The starting design is a nanobody modelled against a cupin domain protein, with all three of its binding loops on the target. CDR2 lies against a stretch of strand, CDR3 reaches into a hydrophobic patch, and CDR1 touches both a strand and a loop. Every structure and binding effect described here is inferred by computation, and none has been measured.

Target sequence: MIRKKSELQVEVKENLNGGIGKVKLENIIQNEELKGKGRLFKRVALPVGSSIGVHDHTTDFEVYYILKGKGKVFDNGEFVEVNEGDVVYTADGEKHSIENIGEEDLEFVALVLYM

Starting nanobody: EVQLVESGGGLVQPGGSLTLSCAASGFDVSFYYMAWYRQAPGKKRELVAGITFVGRLYYDDSVKGRFTISRDNAKNSVYLQMNSLRAEDTAVYYCARISLSLDDEGNDVWGQGTLVTVSS

Co-folded model of the target and the binder:
């Protein structure tokens, strides 16, 4: 089966700080199509100044693959900038949040798989 | 247990000041967007001030220059310094951890609220 981009399910959420733009969560695969192997597989567009919060990852792990824009992640006591091509991997009880610190939407692929 | 507990509300005269405190337990405030909201009788809950995990600050226009949000990571706490208070600032003030989740489950955490009354 082939699903065209215009047919992908997109959830739109308001920017957290009342800012311009909206958070877009595009399902690359429907959650049911992951067949219990994972929680989600999405393309995310995060407007300037918005962030994604993080749950504890005790039964799953999480990958963000940065497609475009500039983000910031708190890792091991330091803020680390992430850019196109960079990967954020969260597992083993780790916690990461990512904030858009750039001047355009921060776009990334998010994958969460069960252990 | 994830919990937020506000304190510092009370009755104050117009032009007065109050400091609201929000103590967090069960999570580290340094990883999250933390905010103060308020709700006046008959109105919807509105954002007053926010601090992102990188330290970027946001204020509603009605409080800009009068209110200051701050975070003390060592005490796992968030504060709202309210100066030059006006009658229209009368509301229940809520501390919140606001979290966007990639799944559909809400992760927002709210305190119980603290009442601020500005009256002669």
């Amino acid at each position: 089966m082939i699903r065209k981009k215009s047919e992908l399910q997109v959830e739109v959420k308001e920017n957290l700080n009342g800012g311009i733009g909206k958070v877009k969560l595009e399902n690359i695969i429907q959650n049911e199509e992951l067949k219990g192997k994972g929680r989600l597989f999405k393309r995310v567009a995060l407007p300037v100044g918005s962030s994604i919060g993080v749950h504890d990852h005790t039964t799953d792990f999480e990958v963000y693959y940065i497609l475009k824009g500039k983000g910031k992640v708190f890792d091991n006591g330091e803020f680390v900038e992430v850019n196109e091509g960079d990967v954020v991997y969260t597992a083993d009880g780790e916690k990461h949040s990512i904030e858009n610190i750039g001047e355009e939407d921060l776009e990334f692929v998010a994958l969460v798989l069960y252990m | 247990e994830v919990q937020l507990v506000e304190s510092g509300g009370g009755l104050v005269q117009p032009g007065g000041s109050l400091t609201l405190s929000c103590a967090a337990s069960g999570f580290d405030v340094s990883f999250y967007y933390m905010a103060w909201y308020r709700q006046a009788p008959g109105k919807k809950r509105e954002l007053v001030a926010g601090i992102t995990f990188v330290g970027r600050l946001y204020y509603d226009d009605s409080v800009k220059g009068r209110f200051t949000i701050s975070r003390d990571n060592a005490k796992n706490s968030v504060y709202l310094q309210m100066n030059s208070l006006r009658a229209e600032d009368t509301a229940v003030y809520y501390c919140a951890r606001i979290s966007l989740s990639l799944d559909d489950e809400g992760n927002d955490v709210w305190g119980q609220g603290t009442l601020v009354t500005v009256s002669s």

Residues are numbered sequentially along each chain, without an antibody numbering scheme. In CDR2, Thr52 hydrogen bonds to the target's Glu99, while Phe53 and Val54 rest around the target's Phe79. In CDR3, Leu100 pairs its backbone with that of target Gly53, and Leu102 sits among target Leu40, Val44, Ile52 and Tyr64. CDR1 sets Phe31 against target Phe74 and Tyr33 against the target loop carrying Leu16 and Asn17. Each variant is built on the best design so far, the incumbent, and compared with it.

What does serine in place of the binder's Thr52 do?

Prediction: The variant ranks about the same, and the starting design stays the incumbent. Serine keeps the hydrogen bond to target Glu99 but gives up threonine's packing against it, which suggests that the extra methyl group adds little.

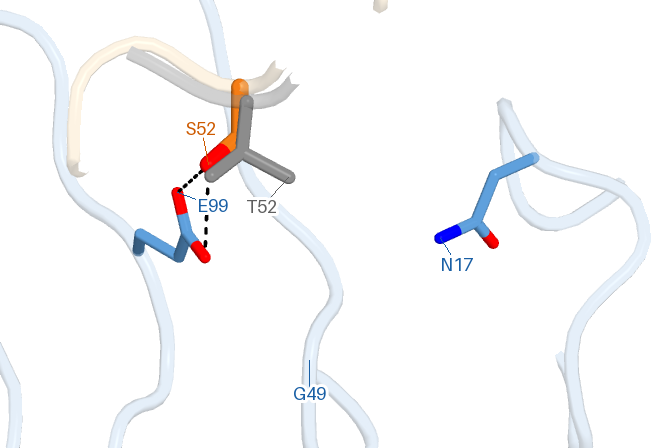
Serine (orange) in place of Thr52 (gray), with target Asn17, Gly49 and Glu99 in blue. Throughout, dashed lines are the polar contacts of just the one model drawn; the text follows the consensus of the predictions, so the two can differ.

How does isoleucine in place of Phe31, in CDR1, fare?

Prediction: It is predicted to bind better and becomes the incumbent. Isoleucine still touches target Phe74, although the backbone hydrogen bond to target Ser97 goes. CDR2 adjusts too: Phe53 meets target Lys72, Arg56 meets target Gly49, and Val54 leaves target Phe79. A smaller hydrophobic side chain may let the loops settle more comfortably.

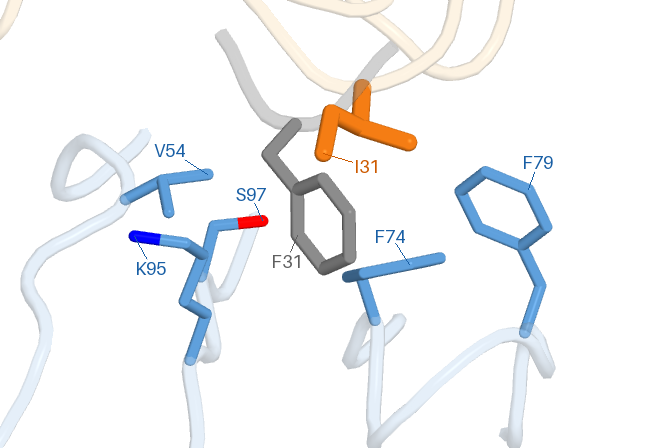
Isoleucine in place of Phe31, with target Phe74, Phe79 and Ser97.

What if CDR2 takes lysine in place of Thr52 and asparagine in place of Phe53?

Prediction: Predicted binding is far weaker. The incumbent's threonine bonds to target Glu99, and its phenylalanine covers target Lys72, Phe79 and the strand from Ser97 to Glu99. The variant cannot be placed reliably on the target, so its contacts are unknown, and this pair alone does not show which mutation is responsible.

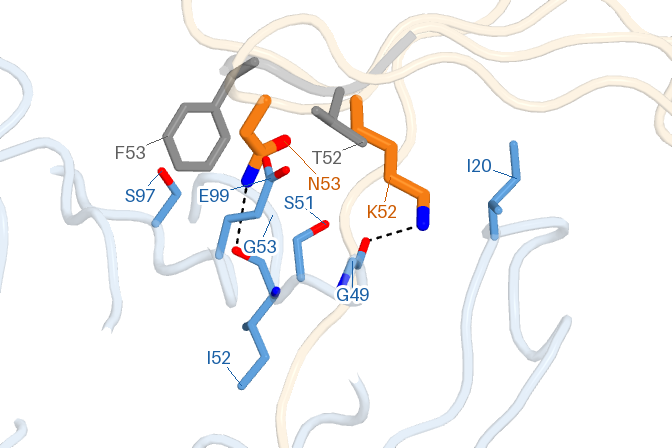
Lysine in place of Thr52 and asparagine in place of Phe53, with target Ser51, Ser97 and Glu99.

And histidine in place of the binder's Val54?

Prediction: This variant ranks far lower. Valine fits against target Lys72, Glu99 and Ile101, with its backbone bonded to Glu99. With histidine, no dependable binding arrangement emerges. A polar ring may be a poor substitute for a compact hydrophobic group lying along the carbon portions of those side chains.

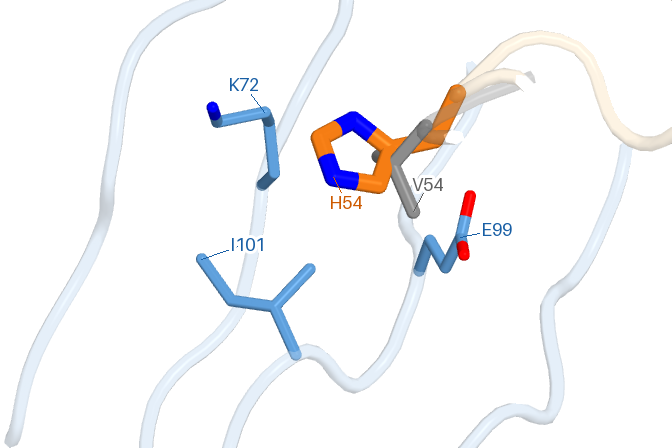
Histidine in place of binder Val54, with target Lys72, Glu99 and Ile101.

What happens with lysine in place of Thr52 on its own?

Prediction: Predicted affinity falls sharply. Threonine's hydrogen bond to target Glu99 gives way to a complex too uncertain to interpret. Lysine might seem a natural partner for glutamate, but serine's tolerance suggests that the site suits a short hydroxyl side chain. This mutation is also enough to account for the earlier result with asparagine at 53.

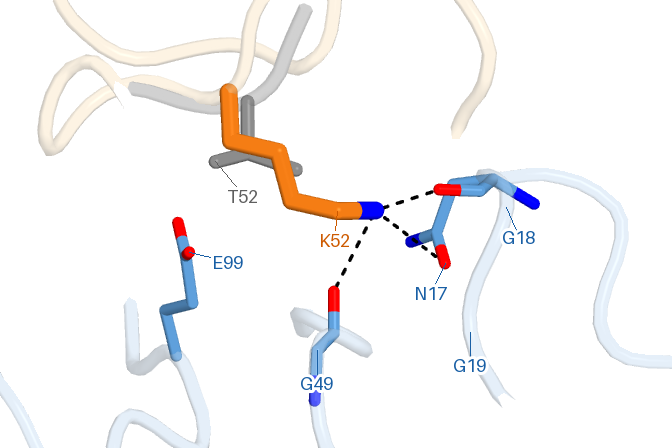
Lysine in place of Thr52, with target Asn17, Gly49 and Glu99.

How does CDR3 respond to asparagine in place of Leu100?

Prediction: The variant is expected to be a weaker binder. Leucine lies against target Lys13, Leu16 and Val23, and of these asparagine keeps only Leu16. It gains a hydrogen bond to the backbone of target Ser51 but loses the backbone pairing with Gly53. The new polar contact apparently does not repay the lost hydrophobic packing.

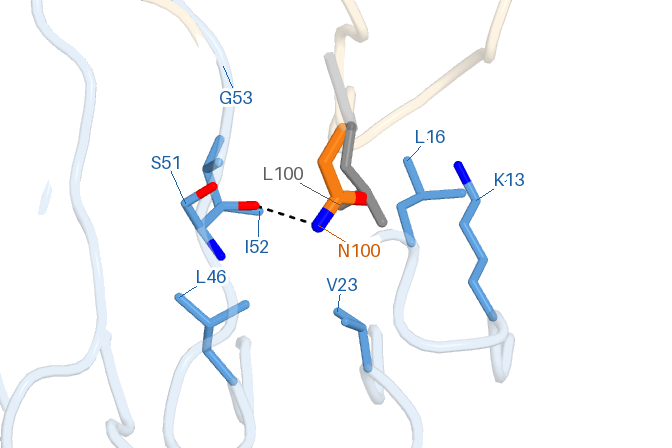
Asparagine in place of Leu100, with target Lys13, Leu16, Val23, Ser51 and Gly53.

What about aspartate in place of Phe53, with lysine in place of Ser99 in CDR3?

Prediction: The pair is predicted to bind far worse. Phe53 had been packed broadly, whereas Ser99 only grazed target Gly53 and Val54, and the variant has no trustworthy placement. Aspartate would remove a hydrophobic surface and bring a negative charge near target Glu99, a plausible penalty, though the lysine may contribute too.

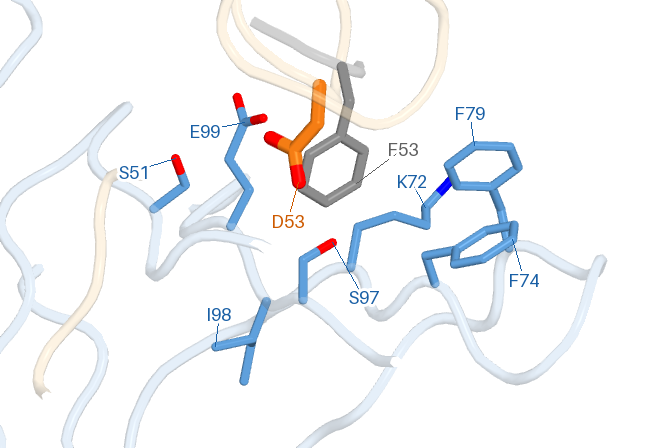
Aspartate in place of Phe53, laid onto the earlier design's pose, with target Phe79, Ser97 and Glu99.

What comes of leucine in place of Ile31 together with asparagine in place of Leu100?

Prediction: This combination ranks lower. Leu31 touches target Phe74 just as isoleucine does. Asn100 bonds to the target backbone at Ser51 and Gly53 and touches Ile52, but leucine's packing on Lys13, Leu16 and Val23 is gone. Since asparagine also lowers the ranking alone, it is the likelier cause.

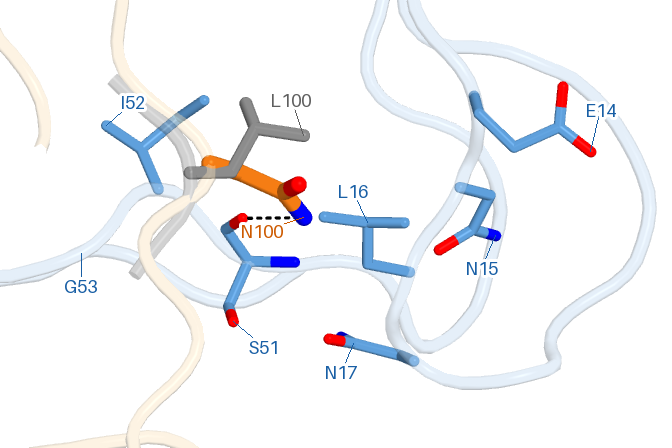
Asparagine in place of Leu100, with target Leu16, Ser51, Ile52 and Gly53.

Where does tryptophan in place of Ile31 land?

Prediction: Predicted binding is weaker. The large ring reaches beyond target Phe74 to target Val54, Lys95 and His96, and the backbone bond to Ser97 returns. Meanwhile binder Phe53 trades target Lys72 for Phe74, and binder Val54 trades Ile101 for Phe79. This resembles the starting arrangement, hinting that an aromatic residue at 31 seats CDR2 less favorably despite touching more of the target.

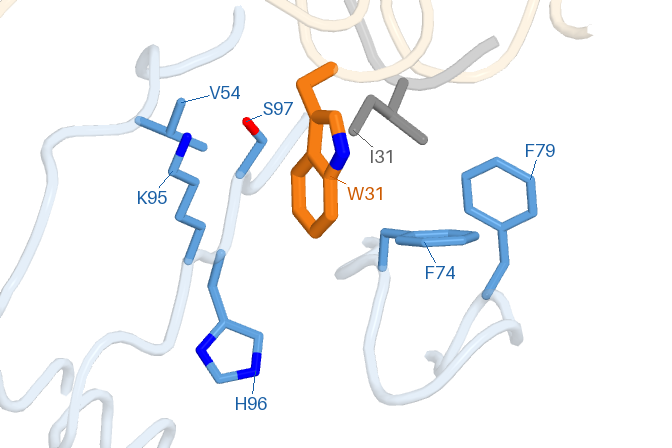
Tryptophan in place of Ile31, with target Val54, Phe74, Lys95 and His96.

What follows from leucine in place of Tyr33 and tyrosine in place of Val54 on the binder?

Prediction: Predicted affinity falls. Tyr33 packs against target Leu16 and bonds to its backbone, while leucine only brushes Leu16 and Ser51. Tyr54 keeps valine's contacts and adds target Phe79. The visible loss is therefore at 33, although a cost from the bulkier residue at 54 cannot be excluded.

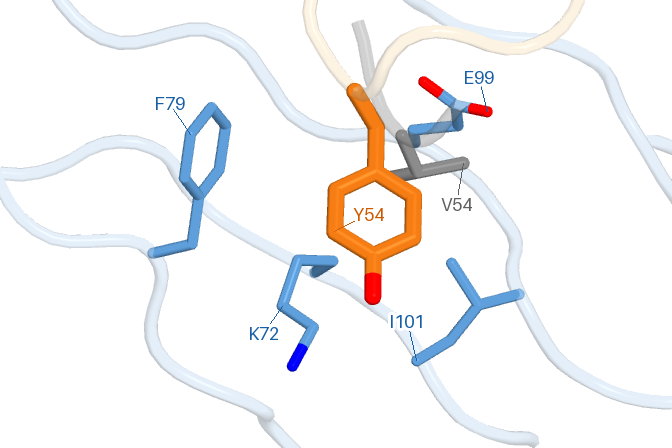
Tyrosine in place of binder Val54, with target Lys72, Phe79, Glu99 and Ile101.

How do glutamine in place of Tyr33 and methionine in place of Phe53 compare?

Prediction: The variant ranks higher, and both mutations are carried forward. Glutamine stays against target Leu16 and hydrogen bonds to Asn15 instead of the Leu16 backbone. Methionine retains target Phe79, Ser97 and Glu99, lets go of Lys72 and Ile98, and adds a backbone bond to Glu99. Binder Tyr58 and Leu100 also pick up target Ile20 and Asn15, respectively. Flexible side chains may fit these surfaces better than rings, but neither mutation can be credited separately.

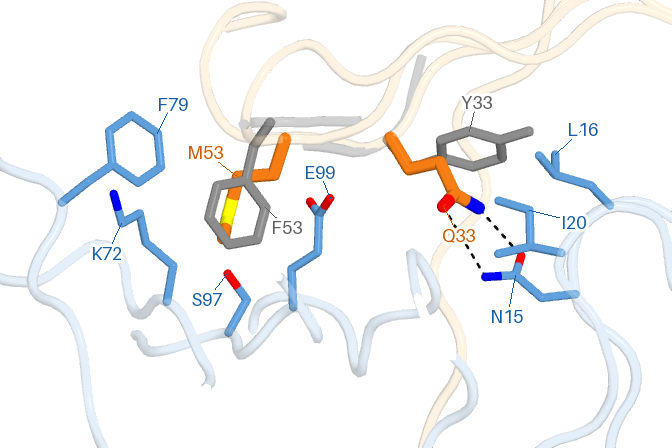
Glutamine in place of Tyr33 and methionine in place of Phe53, with target Asn15, Leu16, Phe79 and Glu99.

What if CDR1 has methionine in place of both Ile31 and Tyr32?

Prediction: Predicted binding is essentially unchanged, so the incumbent stays. Met31 preserves the contact with target Phe74, and Met32 loses only tyrosine's faint touch on target Val54. A salt bridge from binder Glu105 to target Arg39 also disappears, with no evident net cost.

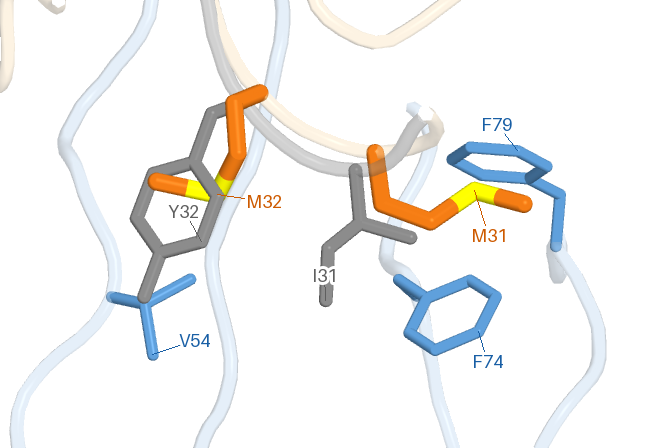
Methionine in place of Ile31 and Tyr32, with target Val54, Phe74 and Phe79.

In CDR3, what is the effect of phenylalanine in place of Leu102 and serine in place of Asp104?

Prediction: The design is predicted to bind worse. Phenylalanine keeps leucine's hydrophobic partners and adds target Leu25, Phe108 and Ala110, but its backbone bond moves from target Lys42 to Lys13. Binder Leu100 and Asp103 lose their hold on Lys13, and the Glu105 salt bridge goes. Position 104 scarcely reaches the target either way, so the larger ring may be displacing the loop, though its effect is not isolated.

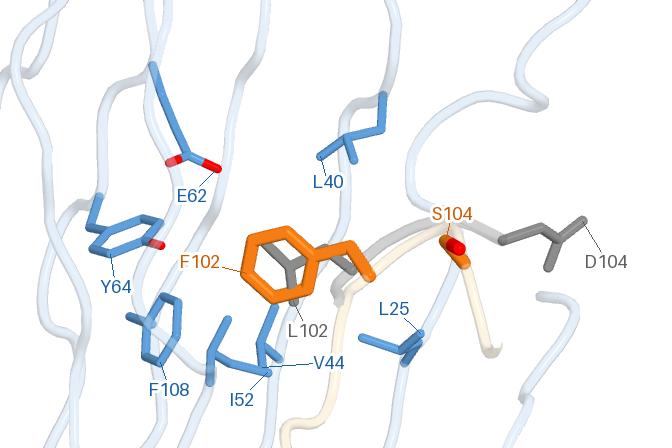
Phenylalanine in place of Leu102 and serine in place of Asp104, with target Leu40, Val44, Ile52 and Tyr64.

How about lysine in place of the binder's Val54, plus glutamate in place of Asp104?

Prediction: A much weaker binder is expected. The modelled complex is too uncertain to give new contacts. Valine had nestled against target Lys72, Phe79, Glu99 and Ile101, while Asp104 only skimmed Lys13. That makes the lysine the stronger suspect, as it would put a long, positive side chain beside Lys72.

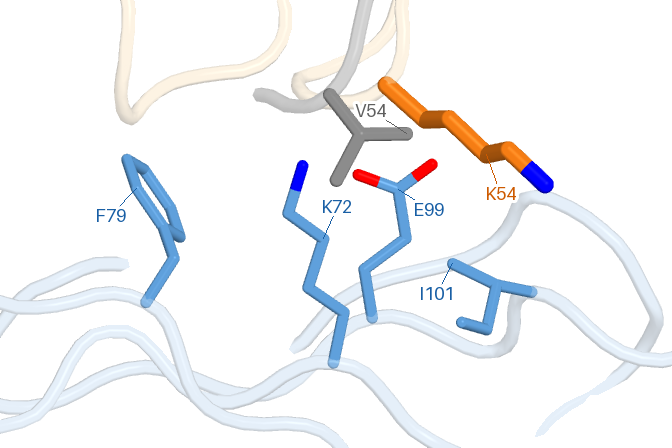
Lysine in place of binder Val54, with target Lys72, Phe79, Glu99 and Ile101.

What do tyrosine in place of Gln33 and phenylalanine in place of Leu100 bring?

Prediction: Together they rank lower. Tyrosine engages target Asn17 instead of Asn15 and Leu16, and phenylalanine exchanges target Asn15 for Val23 and Ile52. Nearby, binder Ser101 and Leu102 lose their backbone bonds to target Lys13 and Lys42. Either the release of Asn15 or the loosened CDR3 backbone could explain the decline.

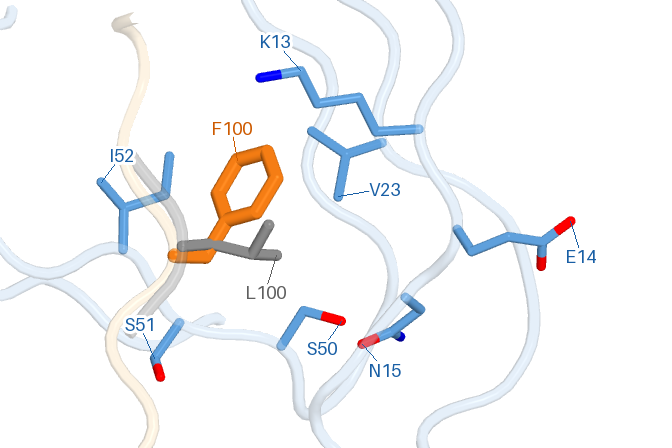
Phenylalanine in place of Leu100, with target Lys13, Asn15, Val23 and Ile52.

How does CDR2 do with tryptophan in place of Met53 and histidine in place of Arg56?

Prediction: Predicted affinity falls. Tryptophan spreads onto target Lys72, Val73, Phe74 and Ile98 and hydrogen bonds to Ser97, but lacks methionine's backbone bond to Glu99. Histidine touches target Gly49 as arginine does. With so much added packing, the contacts do not clearly explain the result.

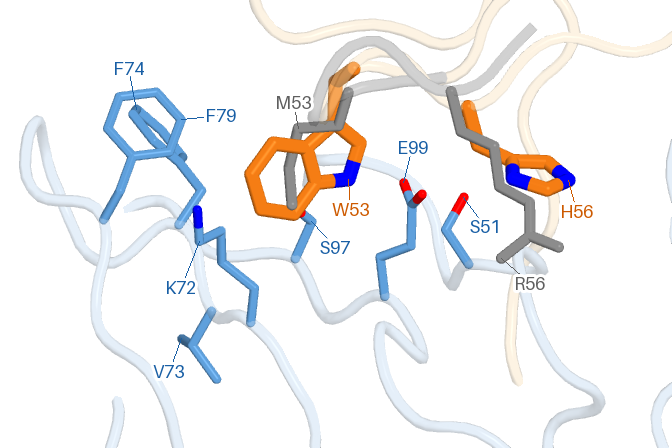
Tryptophan in place of Met53 and histidine in place of Arg56, with target Phe74, Phe79, Ser97 and Glu99.

What results from histidine in place of Tyr58 in CDR2 and asparagine in place of Gly106 in CDR3?

Prediction: Predicted binding is stronger, and this variant becomes the incumbent. Histidine rests on target Ile20 as tyrosine did, and position 106 has no lasting target contact before or after. The differences lie elsewhere: binder Leu47 and Ile98 close on Ile20, Ser101 gains a hydrogen bond to target Lys13, and the Glu105 salt bridge is lost. The benefit may be indirect, and could come from either mutation.

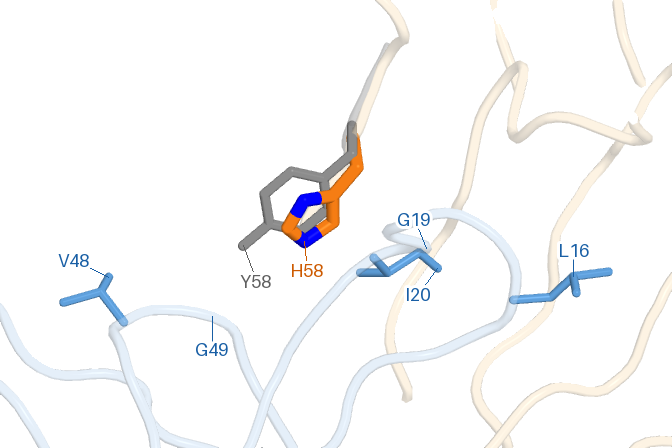
Histidine in place of Tyr58, with target Gly19, Ile20, Val48 and Gly49.

What does lysine in place of Gly50, in CDR2, change?

Prediction: The variant is predicted to bind worse. Glycine lies just within reach of target Ile20, and lysine makes only glancing contact with Asn15, Ile20 and Gly49. Binder Tyr37 gains target Asn17, but Gln33 and Leu47 come off Ile20, and Arg56 comes off Gly49. The long side chain seems to disturb its neighbors' packing while supplying little of its own.

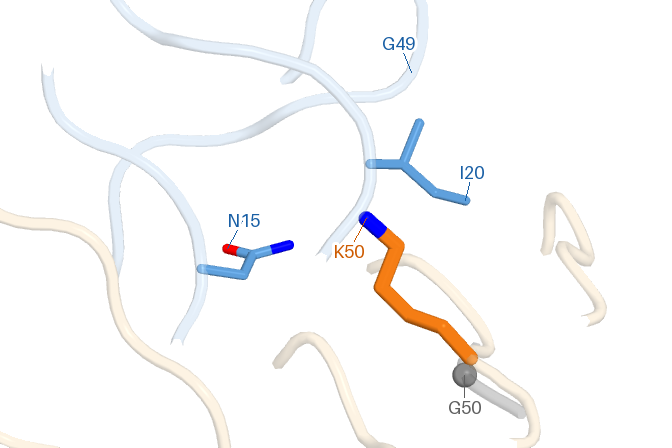
Lysine in place of Gly50, with target Asn15, Ile20 and Gly49.

And tyrosine in place of Gly50, with asparagine in place of Met53?

Prediction: It ranks lower than the incumbent. Tyrosine settles against target Leu16 and Ile20, while binder Gln33, Arg45 and Leu47 lose contacts with that same loop. Asparagine keeps target Phe79 and the backbone bond to Glu99 and adds a hydrogen bond to Ser51, but no longer packs against Ser97 or Glu99. Crowding at 50 and reduced packing at 53 are both plausible costs.

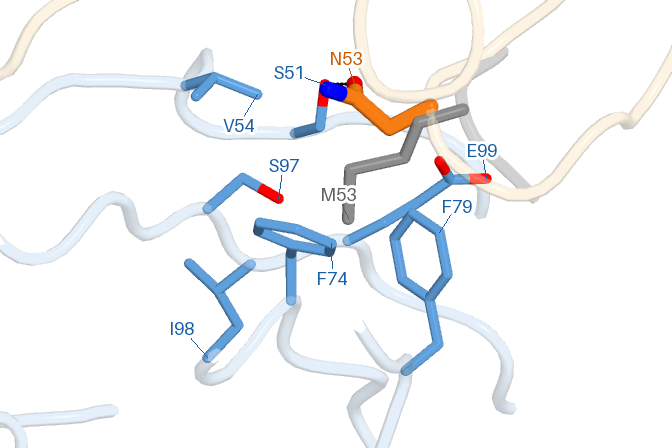
Asparagine in place of Met53, with target Ser51, Phe79, Ser97 and Glu99.

The best design overall carries isoleucine in place of Phe31, glutamine in place of Tyr33, methionine in place of Phe53, histidine in place of Tyr58 and asparagine in place of Gly106. It ranks far higher than the start, and its interface is predicted with confidence.

Final nanobody: EVQLVESGGGLVQPGGSLTLSCAASGFDVSIYQMAWYRQAPGKKRELVAGITMVGRLHYDDSVKGRFTISRDNAKNSVYLQMNSLRAEDTAVYYCARISLSLDDENNDVWGQGTLVTVSS

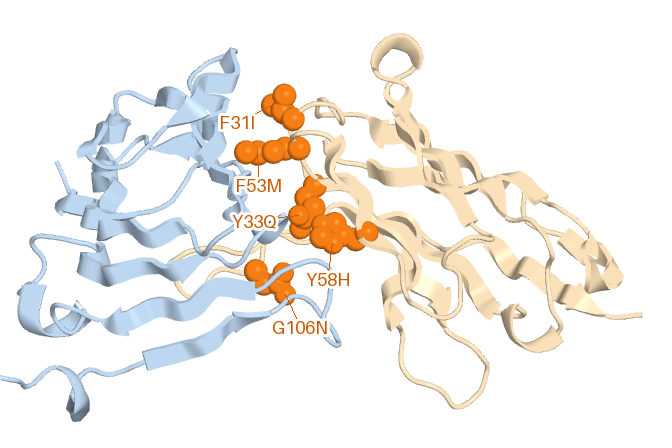
The final complex, with the target pale blue, the binder pale orange and the side chains that differ from the start as orange spheres.

The predictions favor a binder that fits CDR2 closely around target Glu99. That means threonine or serine at 52, a compact hydrophobic valine at 54, and a nonpolar residue at 53, where methionine does best in company with glutamine at 33. Against target Phe74, binder position 31 favors an aliphatic side chain such as isoleucine over an aromatic ring.

In CDR3, the favored designs keep leucine at 100 and 102, covering hydrophobic surface while the loop's backbone bonds to target Lys13, Lys42 and Gly53. Around target Ile20, binder Gln33, Leu47, His58 and Ile98 pack together, apparently helped by the room that glycine leaves at 50. Framework residues Tyr37, Arg45 and Trp110 cover target Leu16.

The predictions argue against lysine at binder positions 50 or 52, histidine at 54, asparagine at 100 and tryptophan at 31. Paired mutations also cast doubt on charge at 53 or 54 and on enlarging 53, 100 or 102. Bigger rings often touch more of this target yet rank lower, so the safer choice is a moderate side chain that leaves its neighbors' packing and backbone hydrogen bonds intact.